# Editing a minibinder against glutaredoxin

The starting design was a helical, 75-residue minibinder set against glutaredoxin.

Target sequence: MGPELRESIDAFVAEHRVVLFMKGTKDAPRCGFSNTCVQILNSMNVPFADVDILANEDLRQGMKDYSSWPTFPQLYVGGEFFGGCDITVDAFKDGSLKEELERAMLE

Starting binder: DKEKEEKEINALAPVLKKFLPEEKYEKVLKVVKEAAGENSREFYEKLREAIGYKEVFNDDFYQQIEEAFSAVRRQ

Here is the predicted structure of the unmutated complex.
Amino acid sequence: MGPELRESIDAFVAEHRVVLFMKGTKDAPRCGFSNTCVQILNSMNVPFADVDILANEDLRQGMKDYSSWPTFPQLYVGGEFFGGCDITVDAFKDGSLKEELERAMLE
Amino acid sequence: DKEKEEKEINALAPVLKKFLPEEKYEKVLKVVKEAAGENSREFYEKLREAIGYKEVFNDDFYQQIEEAFSAVRRQ
């Protein structure tokens, strides 16, 4: 991954407290795993930036290198990679996602 | 629960065998057996370490792993 793309990703995940890199958009998810993450975040009333990696193949491949995580969705909280779908679901169920999101919103 | 752990192992083993060379398959399967029943973060961290992420960079492999894992855990 080139340094310009890495800097762009760094800046974007730092600018937005919660970012979901996903297949499709939050209004039109293109896969069930991405839809699950959108539904969780919406149910918690969490504002988040969505990024459709299907619209940008360089970004899709770059995010795999950036996170060291090979699949989508990818959730970023407080500028750090939090996890994919299964990790997000587990954290939602046990309450740790709420704690992490609250911490990120407080700055 | 031992039944759920066995279901996880049985769902993942064919995917590991399909995509990994035999010597790596046995190493990774041992890690999967030890990590069965752990939360998803711990499981995936141990799995990625055992595979060596850069050595098996195949979208189909990770997609099938995730589908098999999620299917068992969402029953």

All structures and outcomes here were computed, and none was measured.

The binder faced the target mainly through two helices. On helix 3, Ser40, Arg41, Tyr44 and Arg48 spanned a surface including the target's Trp69, Asp86, Ile87 and Asp90. In the following loop, Tyr53 and Phe57 lay near the target's Lys64. Helix 4 ran from there past the target's Pro70 and Thr71 to its Phe33.

## Round 1: Asp59→Leu + Tyr62→Leu

With Asp59→Leu + Tyr62→Leu, predicted binding suffered greatly. Asp59 had formed a salt bridge with target Lys64, and Tyr62 had rested on target Pro70. Leucine offers neither a charge nor a ring, so either loss could have mattered, but the variant could not be placed reliably. The starting design remained the current lead.

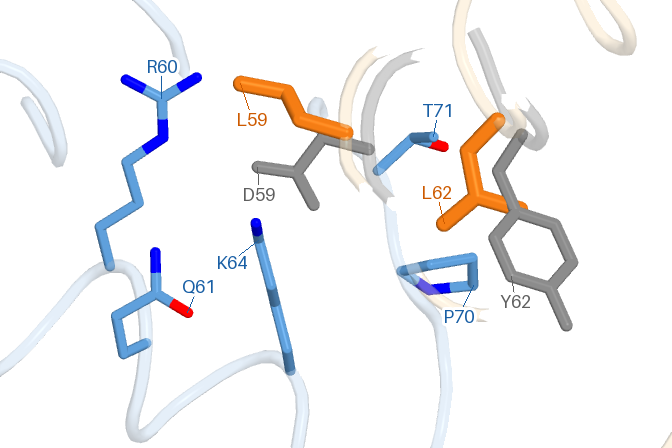
Asp59→Leu + Tyr62→Leu overlaid on the earlier pose, with old side chains gray, new ones orange, and target residues, including Lys64 and Pro70, blue. In every panel, a dashed line is a polar contact in that particular model; some don't hold up in repeat predictions, and the text doesn't count them.

## Round 2: Arg41→Tyr + Tyr44→Phe

Installing Arg41→Tyr + Tyr44→Phe gave a binder predicted to be inferior. Arg41 had hydrogen-bonded to the backbone of target Phe82, and Tyr44 to target Asp86. The edits removed both original donor groups, a plausible cost, though the new binding arrangement was uncertain. Neither was kept.

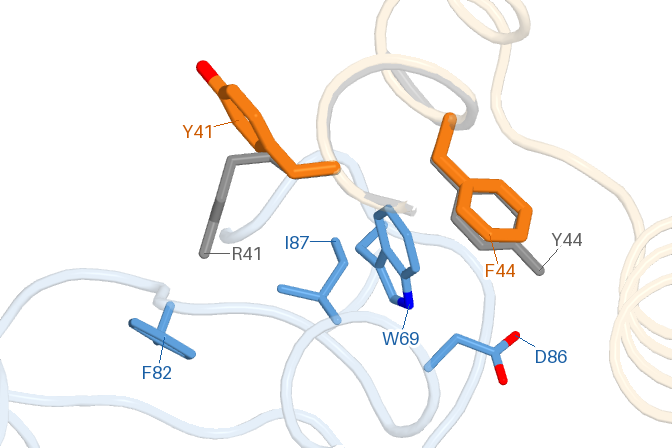
Arg41→Tyr + Tyr44→Phe overlaid on the earlier pose, near target Trp69, Phe82, Asp86 and Ile87.

## Round 3: Arg48→Phe + Phe69→Tyr

In the predictions, Arg48→Phe + Phe69→Tyr appeared to boost binding greatly. Arg48 had touched target Trp69 and hydrogen-bonded to the backbone of target Ser68. Phe48 gave up that bond but lay against both Trp69 and Pro70, whose rings plausibly suit an aromatic partner. Binder Tyr69 only grazed target Asp86, where phenylalanine had made fuller contact. The gain could not be divided between the edits, and both entered the current lead.

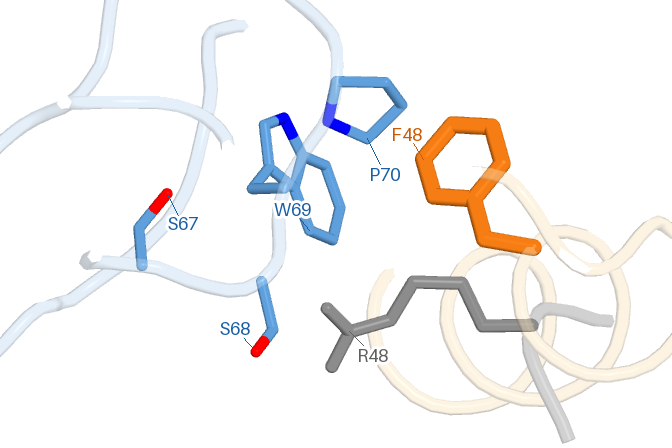
Arg48→Phe beside target Ser68, Trp69 and Pro70.

## Round 4: Tyr53→Leu + Arg73→Lys

For Tyr53→Leu + Arg73→Lys, computed binding fell sharply. In the current lead, Tyr53 covered target Ser68 and Pro70 and hydrogen-bonded to Ser68 and the Lys64 backbone, while Arg73 formed a salt bridge with target Asp90. Leucine changes the shape, and lysine keeps the charge without arginine's forked donor group. With no dependable model of the complex, the cause stayed open, and the pair was dropped.

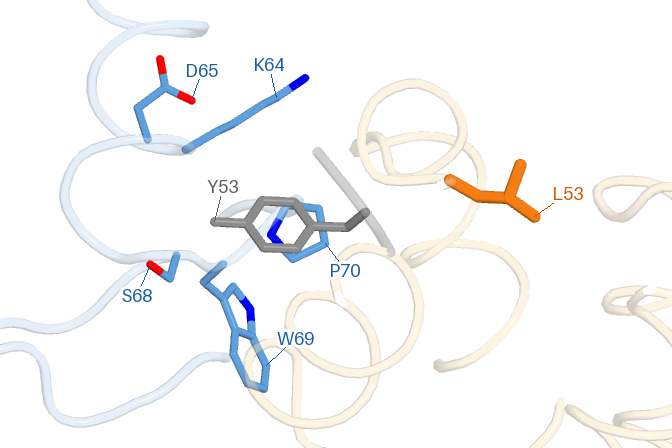
Tyr53→Leu overlaid on the earlier pose, near target Lys64, Ser68 and Pro70.

## Round 5: Phe57→Lys

With Phe57→Lys installed, the binder was predicted to be superior. By this stage Phe57 had no persistent target contact, and Lys57 only brushed target Asp65. A positive charge near that acid may have helped, but so faint a contact explains little. The edit joined the current lead.

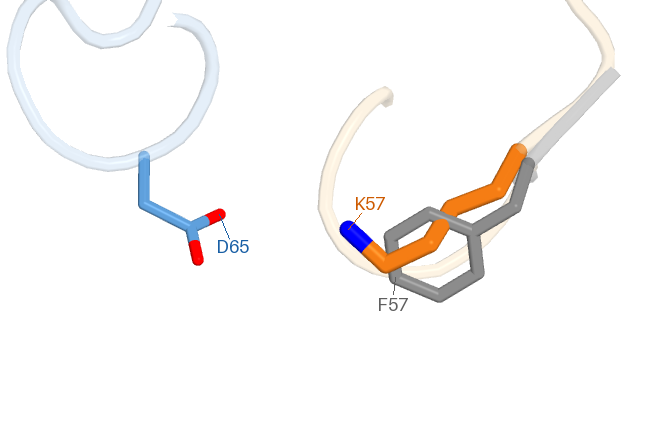
Phe57→Lys near target Asp65.

## Round 6: Phe48→Lys

Phe48→Lys appeared to compromise modelled binding. Lysine touched target Ser68 and Trp69 and hydrogen-bonded to the Ser67 backbone, but no longer reached Pro70. Binder Tyr53 also lost its bonds to target Ser68, and binder Asp59 a salt bridge to target Arg60. Together with round 3, this suggested that the site preferred a ring to a flexible cation. Phe48 stayed.

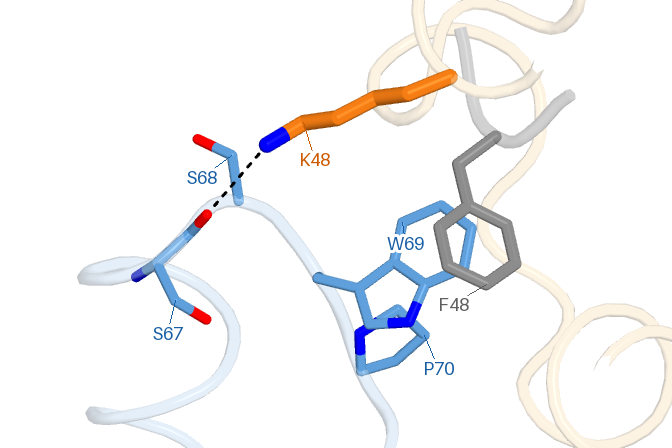
Phe48→Lys beside target Ser67, Ser68, Trp69 and Pro70.

## Round 7: Glu66→His + Ser70→Leu

Under Glu66→His + Ser70→Leu, predicted binding suffered badly. Both original residues had leaned on target Phe33, with Glu66 hydrogen-bonding to target Thr71 and Ser70 to target Asp86. Leucine cannot make serine's bond, and the bulkier pair may have crowded the site, though no trustworthy placement emerged to show it. Both edits were discarded.

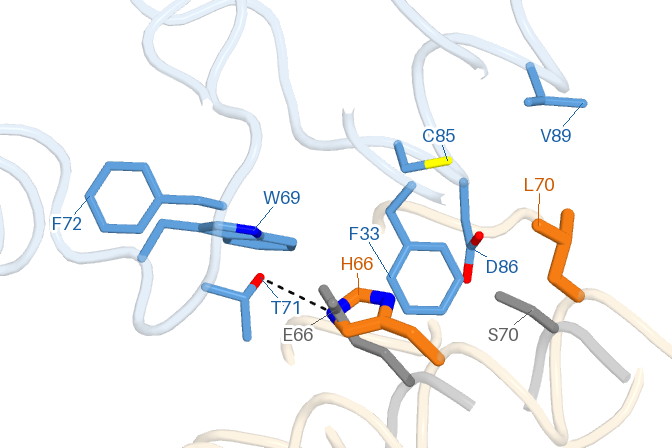
Glu66→His + Ser70→Leu near target Phe33, Thr71 and Asp86.

## Round 8: Arg41→Gly + Tyr44→Phe

Carrying Arg41→Gly + Tyr44→Phe, the binder was expected to be far inferior. Gly41 lost the bond to the backbone of target Phe82 and scarcely reached Ile87. Phe44 still sat against target Trp69 and Asp86, but had no hydroxyl to bond with the acid. Round 2 shared Tyr44→Phe and fell less, hinting that bulk at position 41 helped, although the backgrounds differed. The current lead stood.

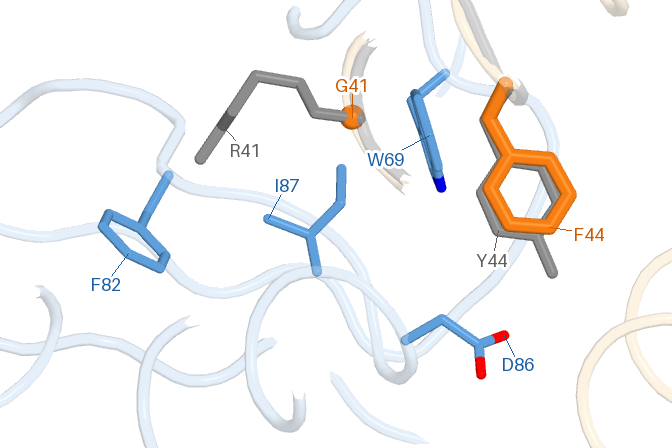
Arg41→Gly + Tyr44→Phe near target Trp69, Phe82, Asp86 and Ile87.

## Round 9: Tyr62→Glu + Glu67→Arg

By the calculations, Tyr62→Glu + Glu67→Arg appeared to compromise binding severely. Tyr62 had covered target Pro70 and Thr71, and Glu67 had touched target Phe33. A carboxylate is probably a poor partner for proline's nonpolar ring, but the charge reversal at position 67 could also have contributed. The variant's position on the target was unresolved, and it was set aside.

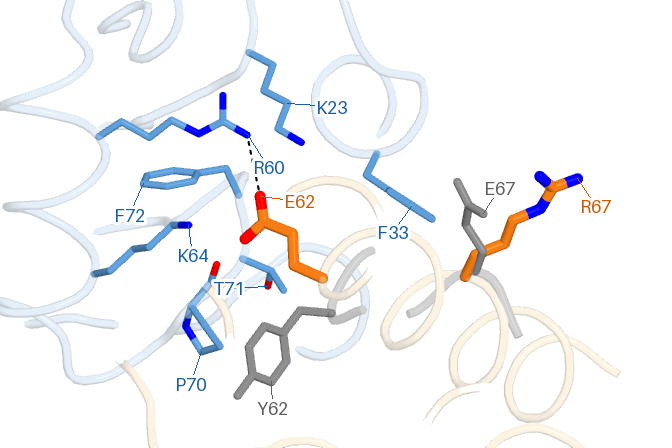
Tyr62→Glu + Glu67→Arg near target Phe33, Pro70 and Thr71.

## Round 10: Glu66→Gln

As for Glu66→Gln, predicted binding was essentially unaffected. Glutamine stayed against target Phe33 and traded the hydrogen bond to Thr71 for one to the Phe72 backbone. The negative charge therefore seemed dispensable when a polar side chain of similar size replaced it. The current lead kept Glu66.

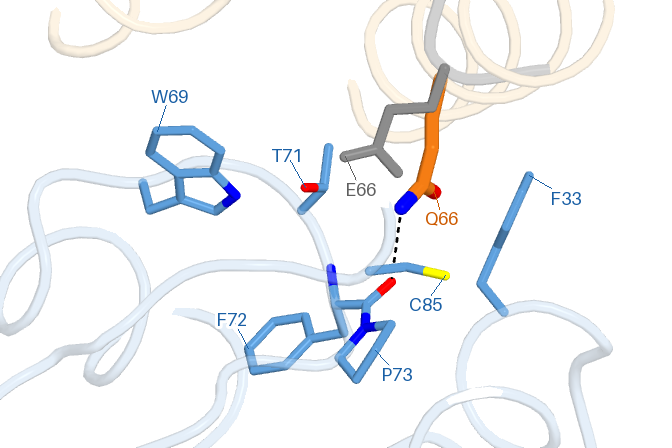
Glu66→Gln beside target Phe33, Thr71 and Phe72.

## Round 11: Ser40→Tyr + Tyr62→Val

With Ser40→Tyr + Tyr62→Val in place, the binder was predicted to be much weaker. Tyr40 touched target Asp86 and Asp90 but lacked serine's hydrogen bond to Asp90. Val62 still met target Pro70 and Thr71 with a smaller side chain, while binder Tyr53 lost its hold on target Ser68. Either edit might have unsettled the fit, and neither was retained.

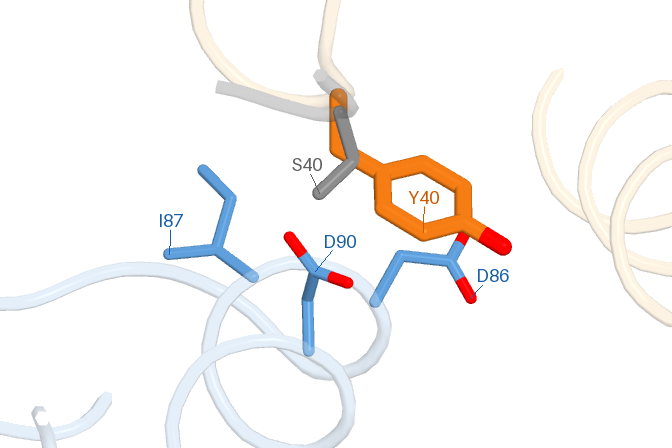
Ser40→Tyr beside target Asp86, Ile87 and Asp90.

## Round 12: Glu66→Tyr

Glu66→Tyr appeared to weaken computed binding greatly. Yet tyrosine preserved the contacts with target Phe33 and Thr71 and added hydrogen bonds to Trp69 and the Cys85 backbone. The contacts did not explain the decline, though the large ring may have strained a site that accepted glutamate and glutamine. Glu66 remained.

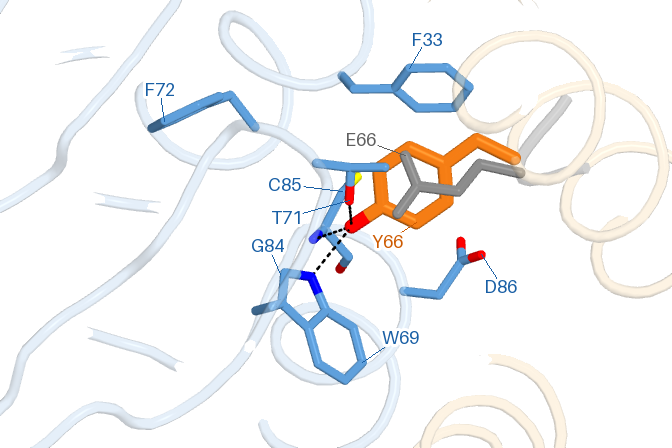
Glu66→Tyr among target Phe33, Trp69, Thr71 and Cys85.

## Round 13: Arg41→Phe

In the case of Arg41→Phe, predicted binding suffered. The ring maintained contact with target Ile87 but could not donate a hydrogen bond to the Phe82 backbone. This single edit suggested that bulk alone could not replace arginine's polar tip, and Arg41 stayed.

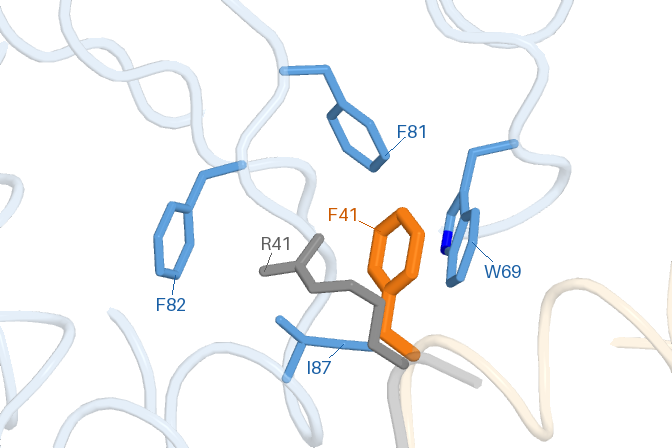
Arg41→Phe near target Phe82 and Ile87.

## Round 14: Pro21→Ser

Installing Pro21→Ser gave a binder predicted to be about equivalent. Neither residue at this loop position made lasting contact with the target, so any added flexibility apparently mattered little. The edit was not carried forward.

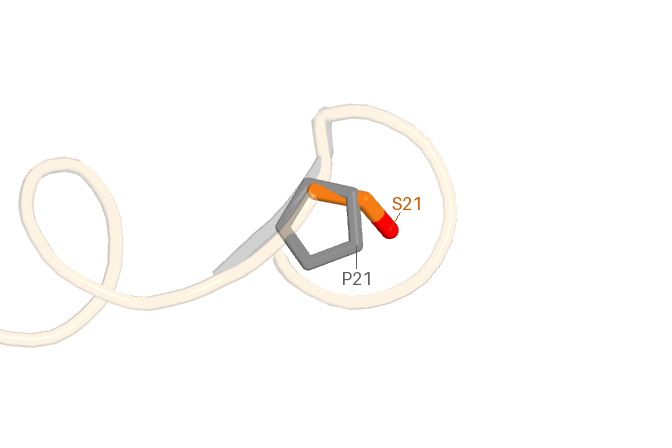
Pro21→Ser, with no target residue close enough to draw.

## Round 15: Asn58→Asp

Asn58→Asp appeared roughly neutral for modelled binding. It added a negative charge to the loop before helix 4, but neither amide nor acid steadily engaged the target, which probably explains the indifference. Asn58 was retained.

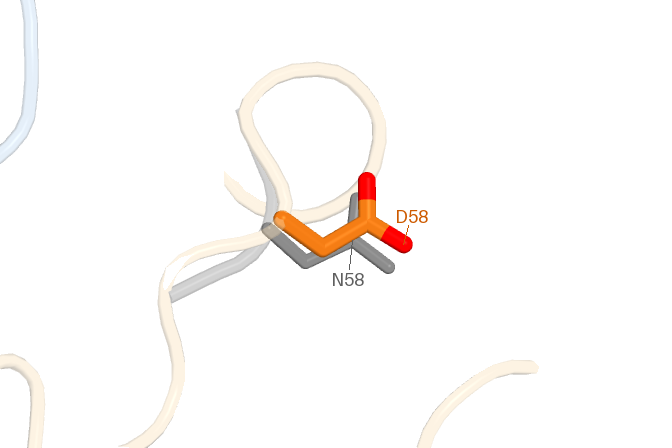
Asn58→Asp, with no target residue near enough to show.

## Round 16: Tyr53→Ile

With Tyr53→Ile, predicted binding improved. Isoleucine surrendered tyrosine's hydrogen bonds to target Ser68 while still nestling against Ser68 and Pro70. A compact, branched side chain may have fitted better, although no new contact accounted for the gain. The decline in round 4 might thus have reflected leucine's different shape or Arg73→Lys, rather than the missing hydroxyl. Ile53 entered the current lead.

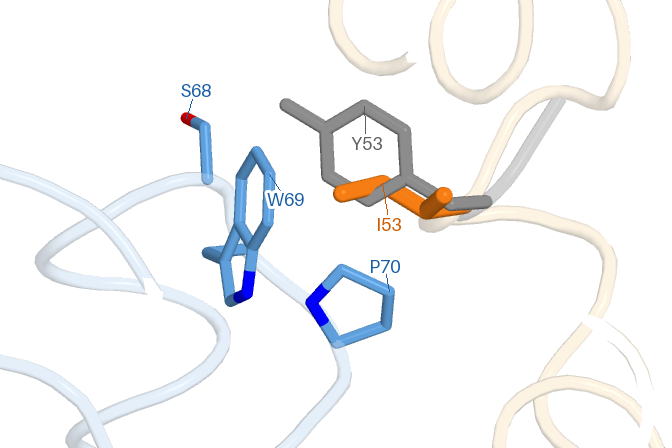
Tyr53→Ile beside target Ser68, Trp69 and Pro70.

## The final design and what the target wants

The best design combined Arg48→Phe + Tyr53→Ile + Phe57→Lys + Phe69→Tyr. It was predicted to bind far better than the start, with a confidently modelled interface.

Final binder: DKEKEEKEINALAPVLKKFLPEEKYEKVLKVVKEAAGENSREFYEKLFEAIGIKEVKNDDFYQQIEEAYSAVRRQ

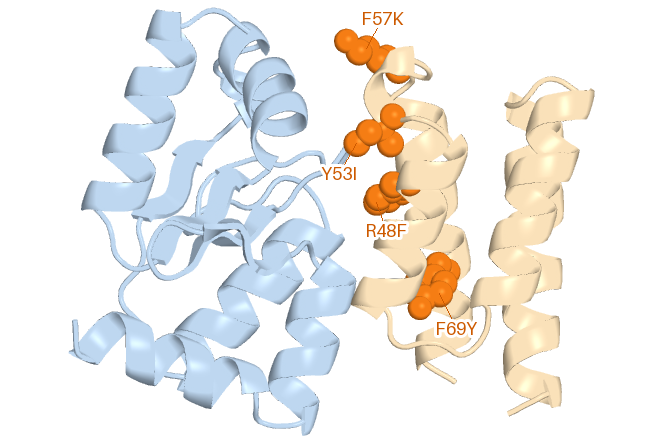
The final complex, with the target pale blue, the binder pale orange, and side chains that differ from the start as orange spheres.

The predictions favored nonpolar cover for the target's Trp69 and Pro70, supplied by binder Phe48 and Ile53, with Tyr44 and Tyr62 alongside. Around this patch they favored a long hydrogen-bond donor at binder position 41, glutamate or glutamine at 66, and lysine over phenylalanine at 57.

The final interface also joined binder Asp59 to target Lys64, binder Tyr44 and Ser70 to target Asp86, and binder Ser40 and Arg73 to target Asp90. These binder residues, like Tyr62, were edited only in pairs, so they seem worth preserving but their individual importance is uncertain.

The predictions argued against a flexible cation at binder position 48, phenylalanine at 41 and tyrosine at 66. Fit seemed to matter more than added hydrogen bonds, since Tyr66 gained bonds and ranked far lower, while Ile53 shed them and ranked higher.